Client: The target is a Lar family restriction alleviation protein from Streptomycetaceae, and the site is a patch of strands and neighbouring loops.

Its sequence is: MQALKASWGDWMAAFQQRYDRLPRTAPDVRCPNCGARELNLTFCGLPADRVGYASFWCDGCLTGIHLSRCAVPDDVPMDSVHTPVEERTAHTPNYVLVWPTDEDE

My starting nanobody is: QVQLVESGGGLVQAGGSLRLSCGASGTTSGIILMGWYRQASGKQRELVASITILGTINYADSVKGRFTISRDNAKNTVYLQMNSLKPEDTAVYYCKAVTARGEELNEYWGQGTQVTVSS

Folding the sequences together gives this model.
């Protein structure tokens, strides 16, 4: 069992590396917590407006972050918040959320 | 709740210019996008231009190069500069704002301002 090693800042750095390469994946970006190449990034929101929230997590340690105010690039798949959950394409697991601390802010 | 107030519409000759303004008030801290949509008589409402809190701008192809969206973050205000207007641009123009809190997204619309382009 791995302890939480990564801060919010570490997760935001990994997120930014993945985000900057969208719509391509970035398989060289490793989980900041456990080091696995198991990072996943999904978006849900308003597809016509290309805004929503992001779920970003590692399948190796089931730890990650949630970003509620994201712009989504044009060629990136996303689900609509109006689509019933069972019909959505993204299958986000339950994962432990990392939160900002006072140092991260 | 967000309230949106548009101004700047009117009648203009083809080839002319107009500048639309939209100010947001109320609980504006969660706004992630503001933009302009339009609806011509008998048609569906369509995107014209939008701008996100990160500065990402999207234009409809039909207005690209002629319209410019900008924002004043201090005032929660967006502008649409409309140049080289065509009769096809005639529509009611609506301001839109999108707020986000967690997984909750809400859309807010203004009352609309008429733009009429005469030939």
């Amino acid at each position: 069992m791995q302890a939480l090693k990564a801060s919010w800042g570490d997760w935001m750095a990994a997120f930014q590396q993945r985000y900057d390469r969208l719509p391509r994946t970035a398989p060289d970006v490793r989980c900041p917590n456990c080091g696995a190449r198991e990072l996943n990034l999904t978006f849900c929101g308003l597809p016509a407006d290309r805004v929503g929230y992001a779920s970003f997590w590692c399948d190796g340690c089931l730890t990650g972050i949630h970003l509620s105010r994201c712009a989504v690039p044009d060629d990136v798949p996303m689900d609509s918040v109006h689509t019933p959950v069972e019909e959505r394409t993204a299958h986000t697991p339950n994962y432990v959320l990392v939160w900002p601390t006072d140092e991260d802010e | 709740q967000v309230q949106l107030v548009e101004s700047g519409g009117g009648l203009v000759q083809a080839g002319g210019s107009l500048r639309l303004s939209c100010g947001a008030s109320g609980t504006t801290s969660g706004i992630i996008l503001m933009g302009w949509y339009r609806q011509a008589s008998g048609k569906q409402r369509e995107l014209v231009a939008s701008i996100t809190i990160l500065g990402t701008i999207n234009y409809a192809d039909s207005v690209k190069g002629r319209f410019t969206i900008s924002r004043d973050n201090a005032k929660n205000t967006v502008y649409l500069q409309m140049n080289s207007l065509k009769p096809e641009d005639t529509a009611v123009y609506y301001c839109k704002a999108v707020t986000a809190r967690g997984e909750e997204l809400n859309e807010y619309w203004g009352q609309g301002t008429q733009v009429t382009v005469s030939s």

Consultant: The nanobody sets hydrophobic side chains against target L46, V51 and R69, while its Y37 hydrogen-bonds and its K96 forms a salt bridge to target D49. Numbering is sequential along each chain, and mutations are always in the binder. All structures and outcomes here are computed predictions, untested by experiment.

Client: The first round is L33I. That CDR1 leucine rests against target D49 and V51. What happens?

Consultant: It ranks far worse than the start, which remains our baseline, the best design so far. No reliable binding pose emerges. Isoleucine branches closer to the backbone, so shape may matter here as well as hydrophobicity.

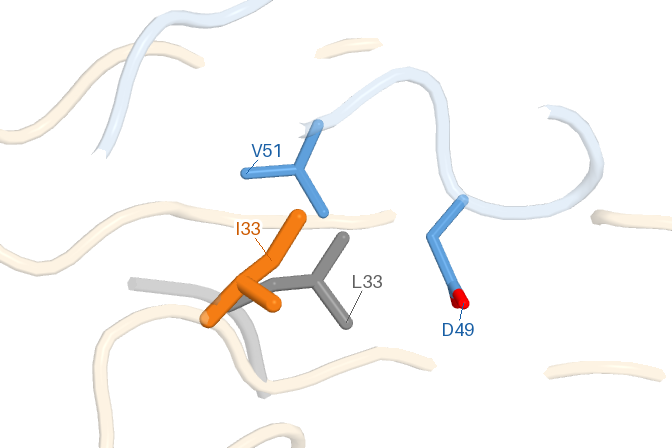
L33I beside target D49 and V51, with the old side chain gray, the new one orange and target residues blue. In every panel, a dashed line is a polar contact in that particular model; a bond that most other predictions lack is treated as absent in the text.

Client: What about G102Y+L105I in CDR3? G102 grazes target Y53, H66 and S68, and L105 lies against target G45 and L46.

Consultant: The pair ranks better and becomes the baseline. Y102 leans on target H66 and makes a backbone hydrogen bond to it, while binder E103 loses that contact. I105 meets target L46, G52, Y53 and V81. It may fit this largely hydrophobic patch better, but neither mutation is tested alone.

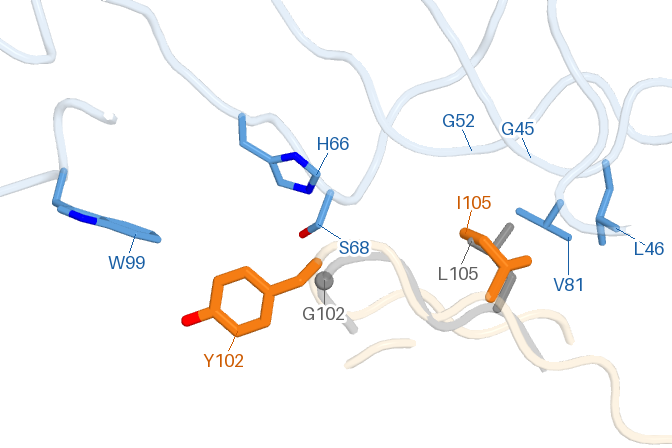
G102Y+L105I with target G45, L46, G52, H66, S68 and V81.

Client: And L54F in CDR2, where leucine only brushes target A71?

Consultant: This is predicted to improve binding, and we keep it. F54 lies across target R69, C70 and A71, and binder Y102 gains a backbone hydrogen bond to target S68. The broad ring probably covers loop surface that leucine cannot reach.

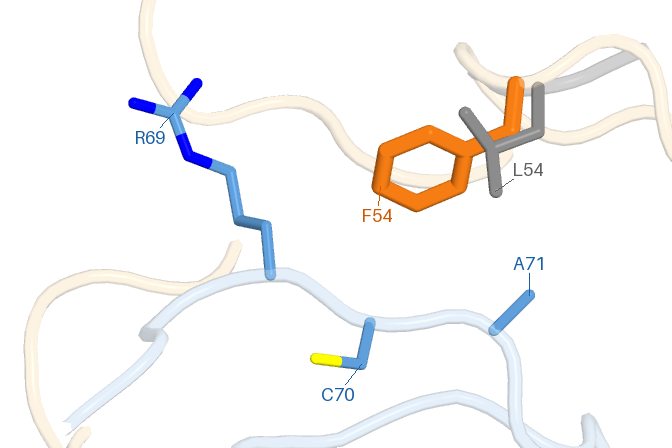
L54F beside target R69, C70 and A71.

Client: How does F54G fare, given that phenylalanine contacts target R69, C70 and A71?

Consultant: It ranks worse, so F54 stays. Glycine makes no lasting contact, and the bond from binder Y102 to target S68 disappears. That supports a role for the ring's packing.

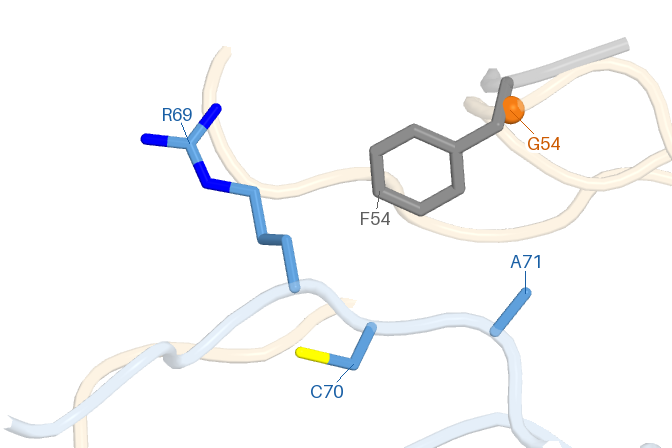
F54G beside target R69, C70 and A71.

Client: Next is L33D+Y102F. L33 touches target D49 and V51, while Y102 rests on target H66 and has backbone bonds to target H66 and S68.

Consultant: Predicted binding is greatly impaired, and both are dropped. There is no dependable pose to inspect. An aspartate beside target D49 could be repelled and would sacrifice hydrophobic contact, though this round cannot separate the mutations.

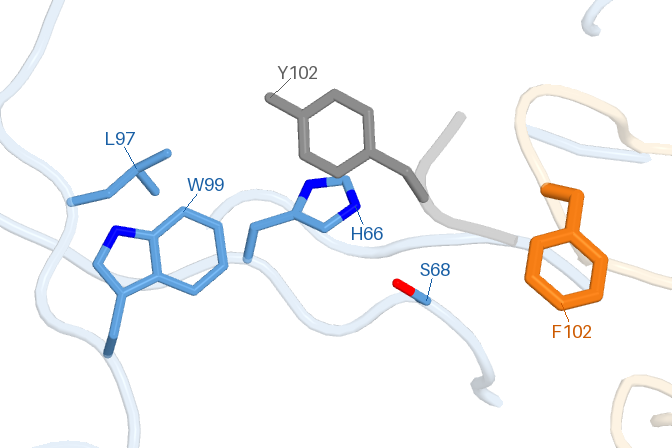
Y102F laid onto the earlier design's pose, near target H66, S68, L97 and W99.

Client: What does I32P do? This CDR1 isoleucine sits against target V51, R69 and C70.

Consultant: It ranks far worse, so I32 is retained. The pose is again too uncertain to read. Proline removes the branched side chain and constrains the backbone, and either could unsettle CDR1.

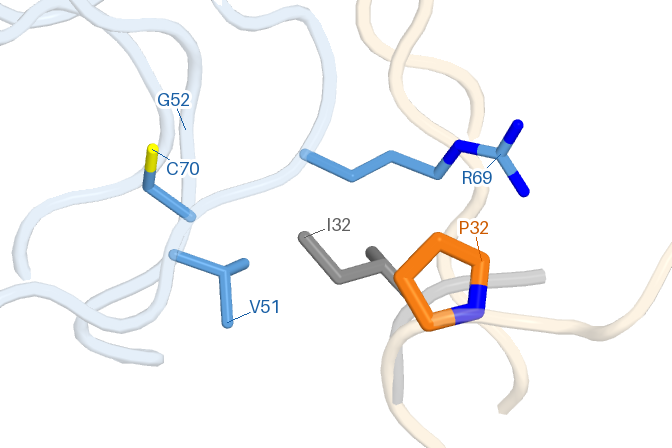
I32P laid onto the earlier design's pose, near target V51, G52, R69 and C70.

Client: And S29Y, where the CDR1 serine has a backbone hydrogen bond to target R69?

Consultant: The ranking is essentially unchanged, and the baseline keeps serine. Tyrosine makes the same bond, presumably because it does not depend on the side chain.

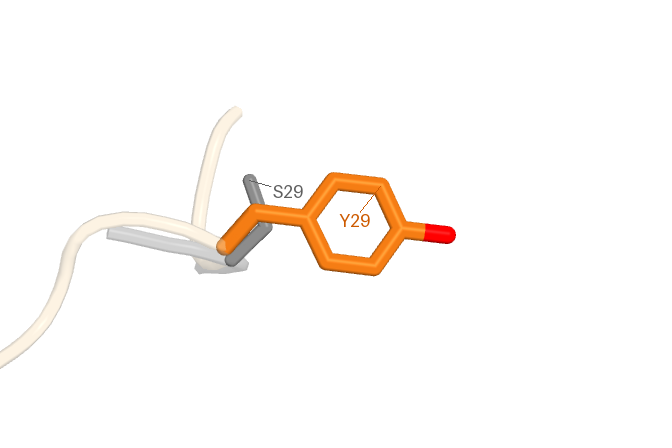
S29Y, with no target residue close enough to be drawn.

Client: N58 in CDR2 has no consistent contact with the target. What comes of N58R?

Consultant: It ranks better and joins the baseline. R58 lies against target R50 and forms a salt bridge with target D74. Its length and positive charge probably let it reach an acidic partner unavailable to asparagine.

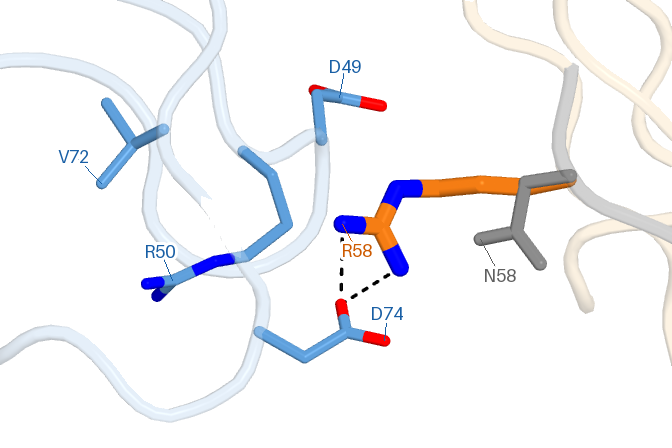
N58R with target D49, R50, V72 and D74.

Client: How about G30W+F54R? G30 in CDR1 skims target R69, and F54 covers target R69, C70 and A71.

Consultant: Together they rank far worse, and neither is kept. Neither new residue holds a contact. Arginine may be repelled by target R69, and tryptophan may distort CDR1, but their shares of the loss are unknown.

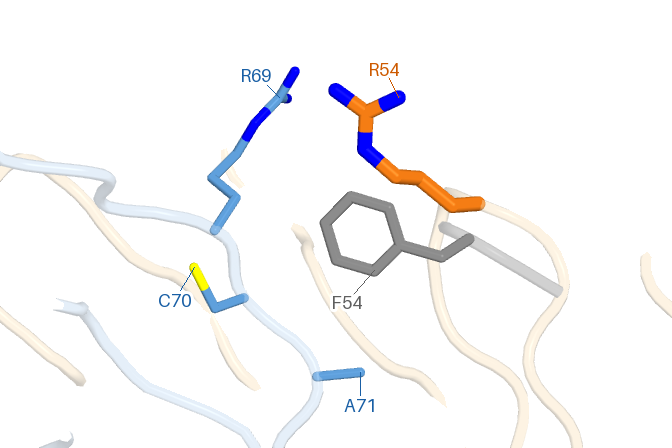
F54R beside target R69, C70 and A71.

Client: What of Y102P? The tyrosine still rests on target H66, with backbone bonds to target H66 and S68.

Consultant: It is predicted to impair binding, so the baseline stands. P102 only grazes those residues. Proline lacks a backbone NH and restricts the loop's shape, which may not suit this part of CDR3.

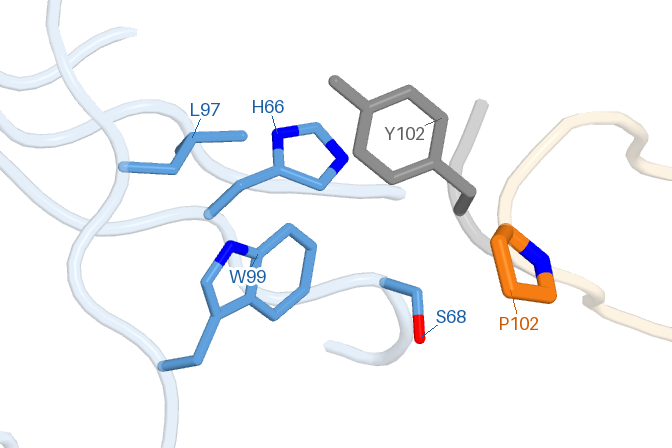
Y102P near target H66, S68, L97 and W99.

Client: Then R58Y, replacing the arginine that touches target R50 and pairs with target D74?

Consultant: That ranks far worse, and R58 stays. Tyrosine finds no stable contact. Losing the salt bridge probably contributes, although the contacts do not fully explain so large a drop.

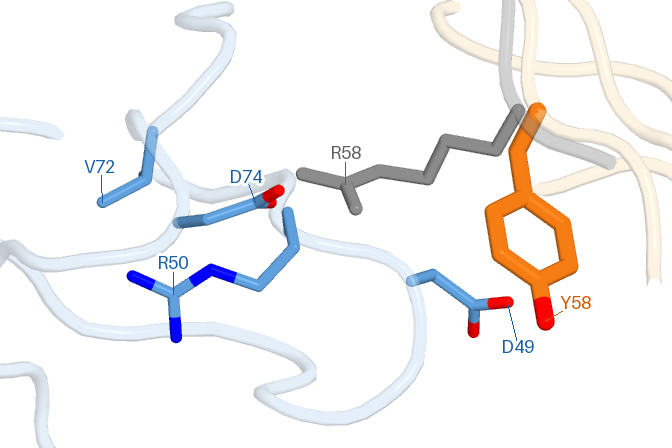
R58Y with target D49, R50, V72 and D74.

Client: And F54G+Y102D? F54 spans target R69 to A71, and Y102 engages target H66 and S68.

Consultant: The combination ranks worse and is set aside. G54 loses the packing, while D102 keeps only the backbone bond to target H66. F54G alone also ranks worse, so aspartate need not be responsible.

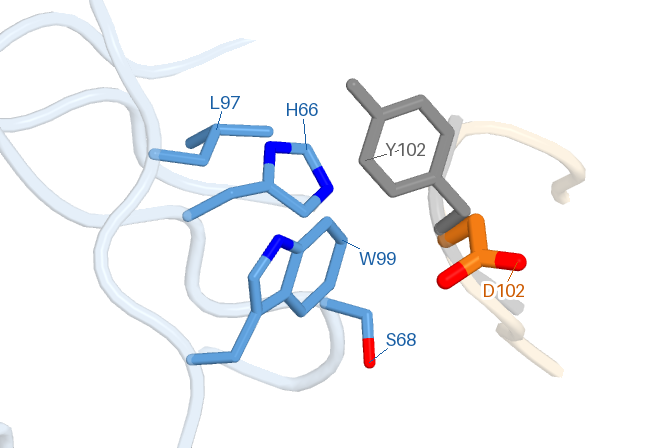
Y102D near target H66, S68, L97 and W99.

Client: What happens with R58H+I105F? R58 meets target R50 and D74, and I105 now touches target L46, G52 and V81.

Consultant: Predicted binding is impaired, so both baseline residues remain. H58 scarcely reaches target D74. F105 contacts target G45, L46, V51, G52 and V81, but binder Y102 loses its backbone bonds and binder E107 its hydrogen bond to target H82. The missing salt bridge could be the cause, or the bulky ring could displace CDR3.

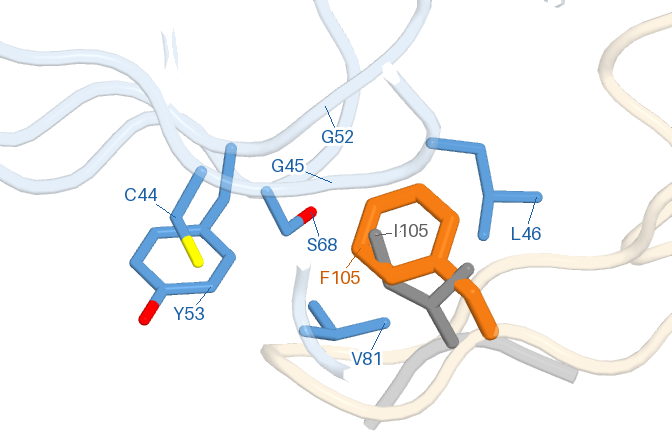
I105F among target G45, L46, G52, Y53 and V81.

Client: How about Y102N, given the tyrosine's packing on target H66 and backbone bonds to target H66 and S68?

Consultant: It ranks about level with the baseline, which keeps Y102. Asparagine only brushes target Y53, H66 and S68. The ring and those bonds therefore seem dispensable, and proline's penalty more likely comes from loop geometry.

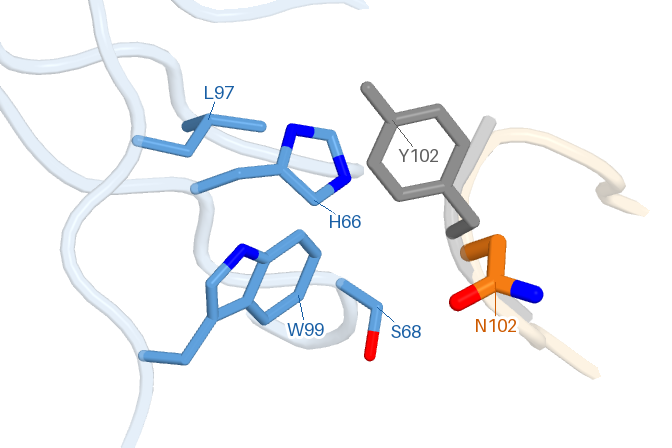
Y102N near target H66, S68, L97 and W99.

Client: And A100G+Y102G in CDR3? A100 lightly touches target S68 and R69, and Y102 has the same contacts as before.

Consultant: This pair ranks better and is carried forward. G100 still touches lightly, and G102 keeps the backbone bond to target H66. Binder I31 gains a backbone bond to target R69, binder V98 meets target V51, and binder I105 meets target Y53, while binder E103 leaves target H66. A more flexible loop may let neighbours settle closer, though neither glycine can take sole credit.

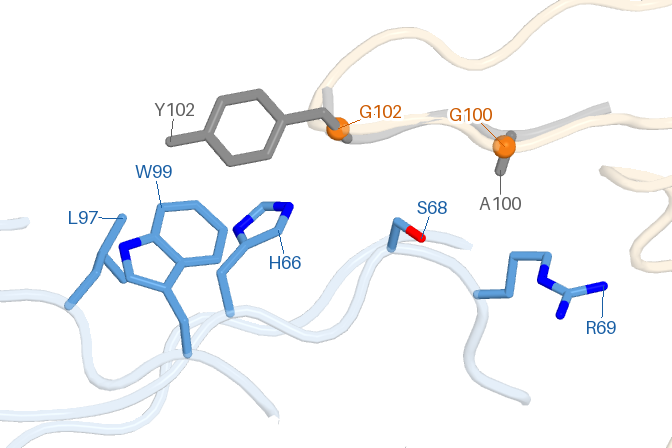
A100G+Y102G near target H66, S68 and R69.

Client: What about S29R, at the serine whose backbone bonds to target R69?

Consultant: It makes no appreciable difference to the ranking, so S29 stays. Arginine preserves the bond, as tyrosine does, again suggesting that the side chain matters little.

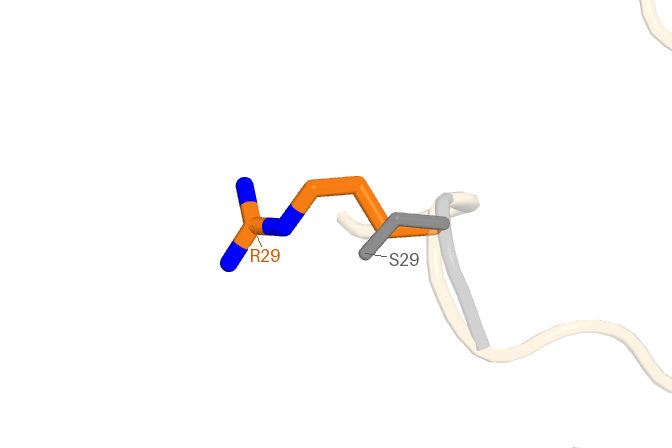
S29R, with no target residue close enough to be drawn.

Client: Which design is best overall?

Consultant: The one carrying L54F+N58R+A100G+L105I, with position 102 back at its original glycine. It ranks far better than the start, and its interface is predicted with confidence.

Its sequence is: QVQLVESGGGLVQAGGSLRLSCGASGTTSGIILMGWYRQASGKQRELVASITIFGTIRYADSVKGRFTISRDNAKNTVYLQMNSLKPEDTAVYYCKAVTGRGEEINEYWGQGTQVTVSS

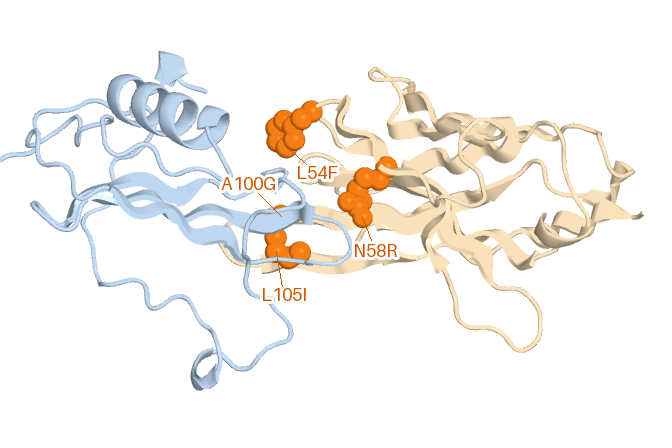
The whole final complex, with the target pale blue, the binder pale orange and side chains that differ from the start as orange spheres.

Client: So what does this target want from a binder?

Consultant: The predictions favor hydrophobic packing flanked by salt bridges. On the binder, that means I32 and L33 against target V51, an aromatic F54 across target R69 to A71, and a long, positive R58 reaching target D74. I105 appears to suit the patch around target L46 and V81, though it is never tested alone. Binder Y37 and K96 engage target D49, but no round varies them.

Binder position 29 tolerates large side chains, and glycines at 100 and 102 are favored together. The predictions argue against proline at 32 or 102, isoleucine at 33, glycine at 54 and tyrosine at 58. More tentatively, since the evidence comes from paired mutations, they also disfavor an acid at 33 beside target D49 or a positive charge at 54 beside target R69.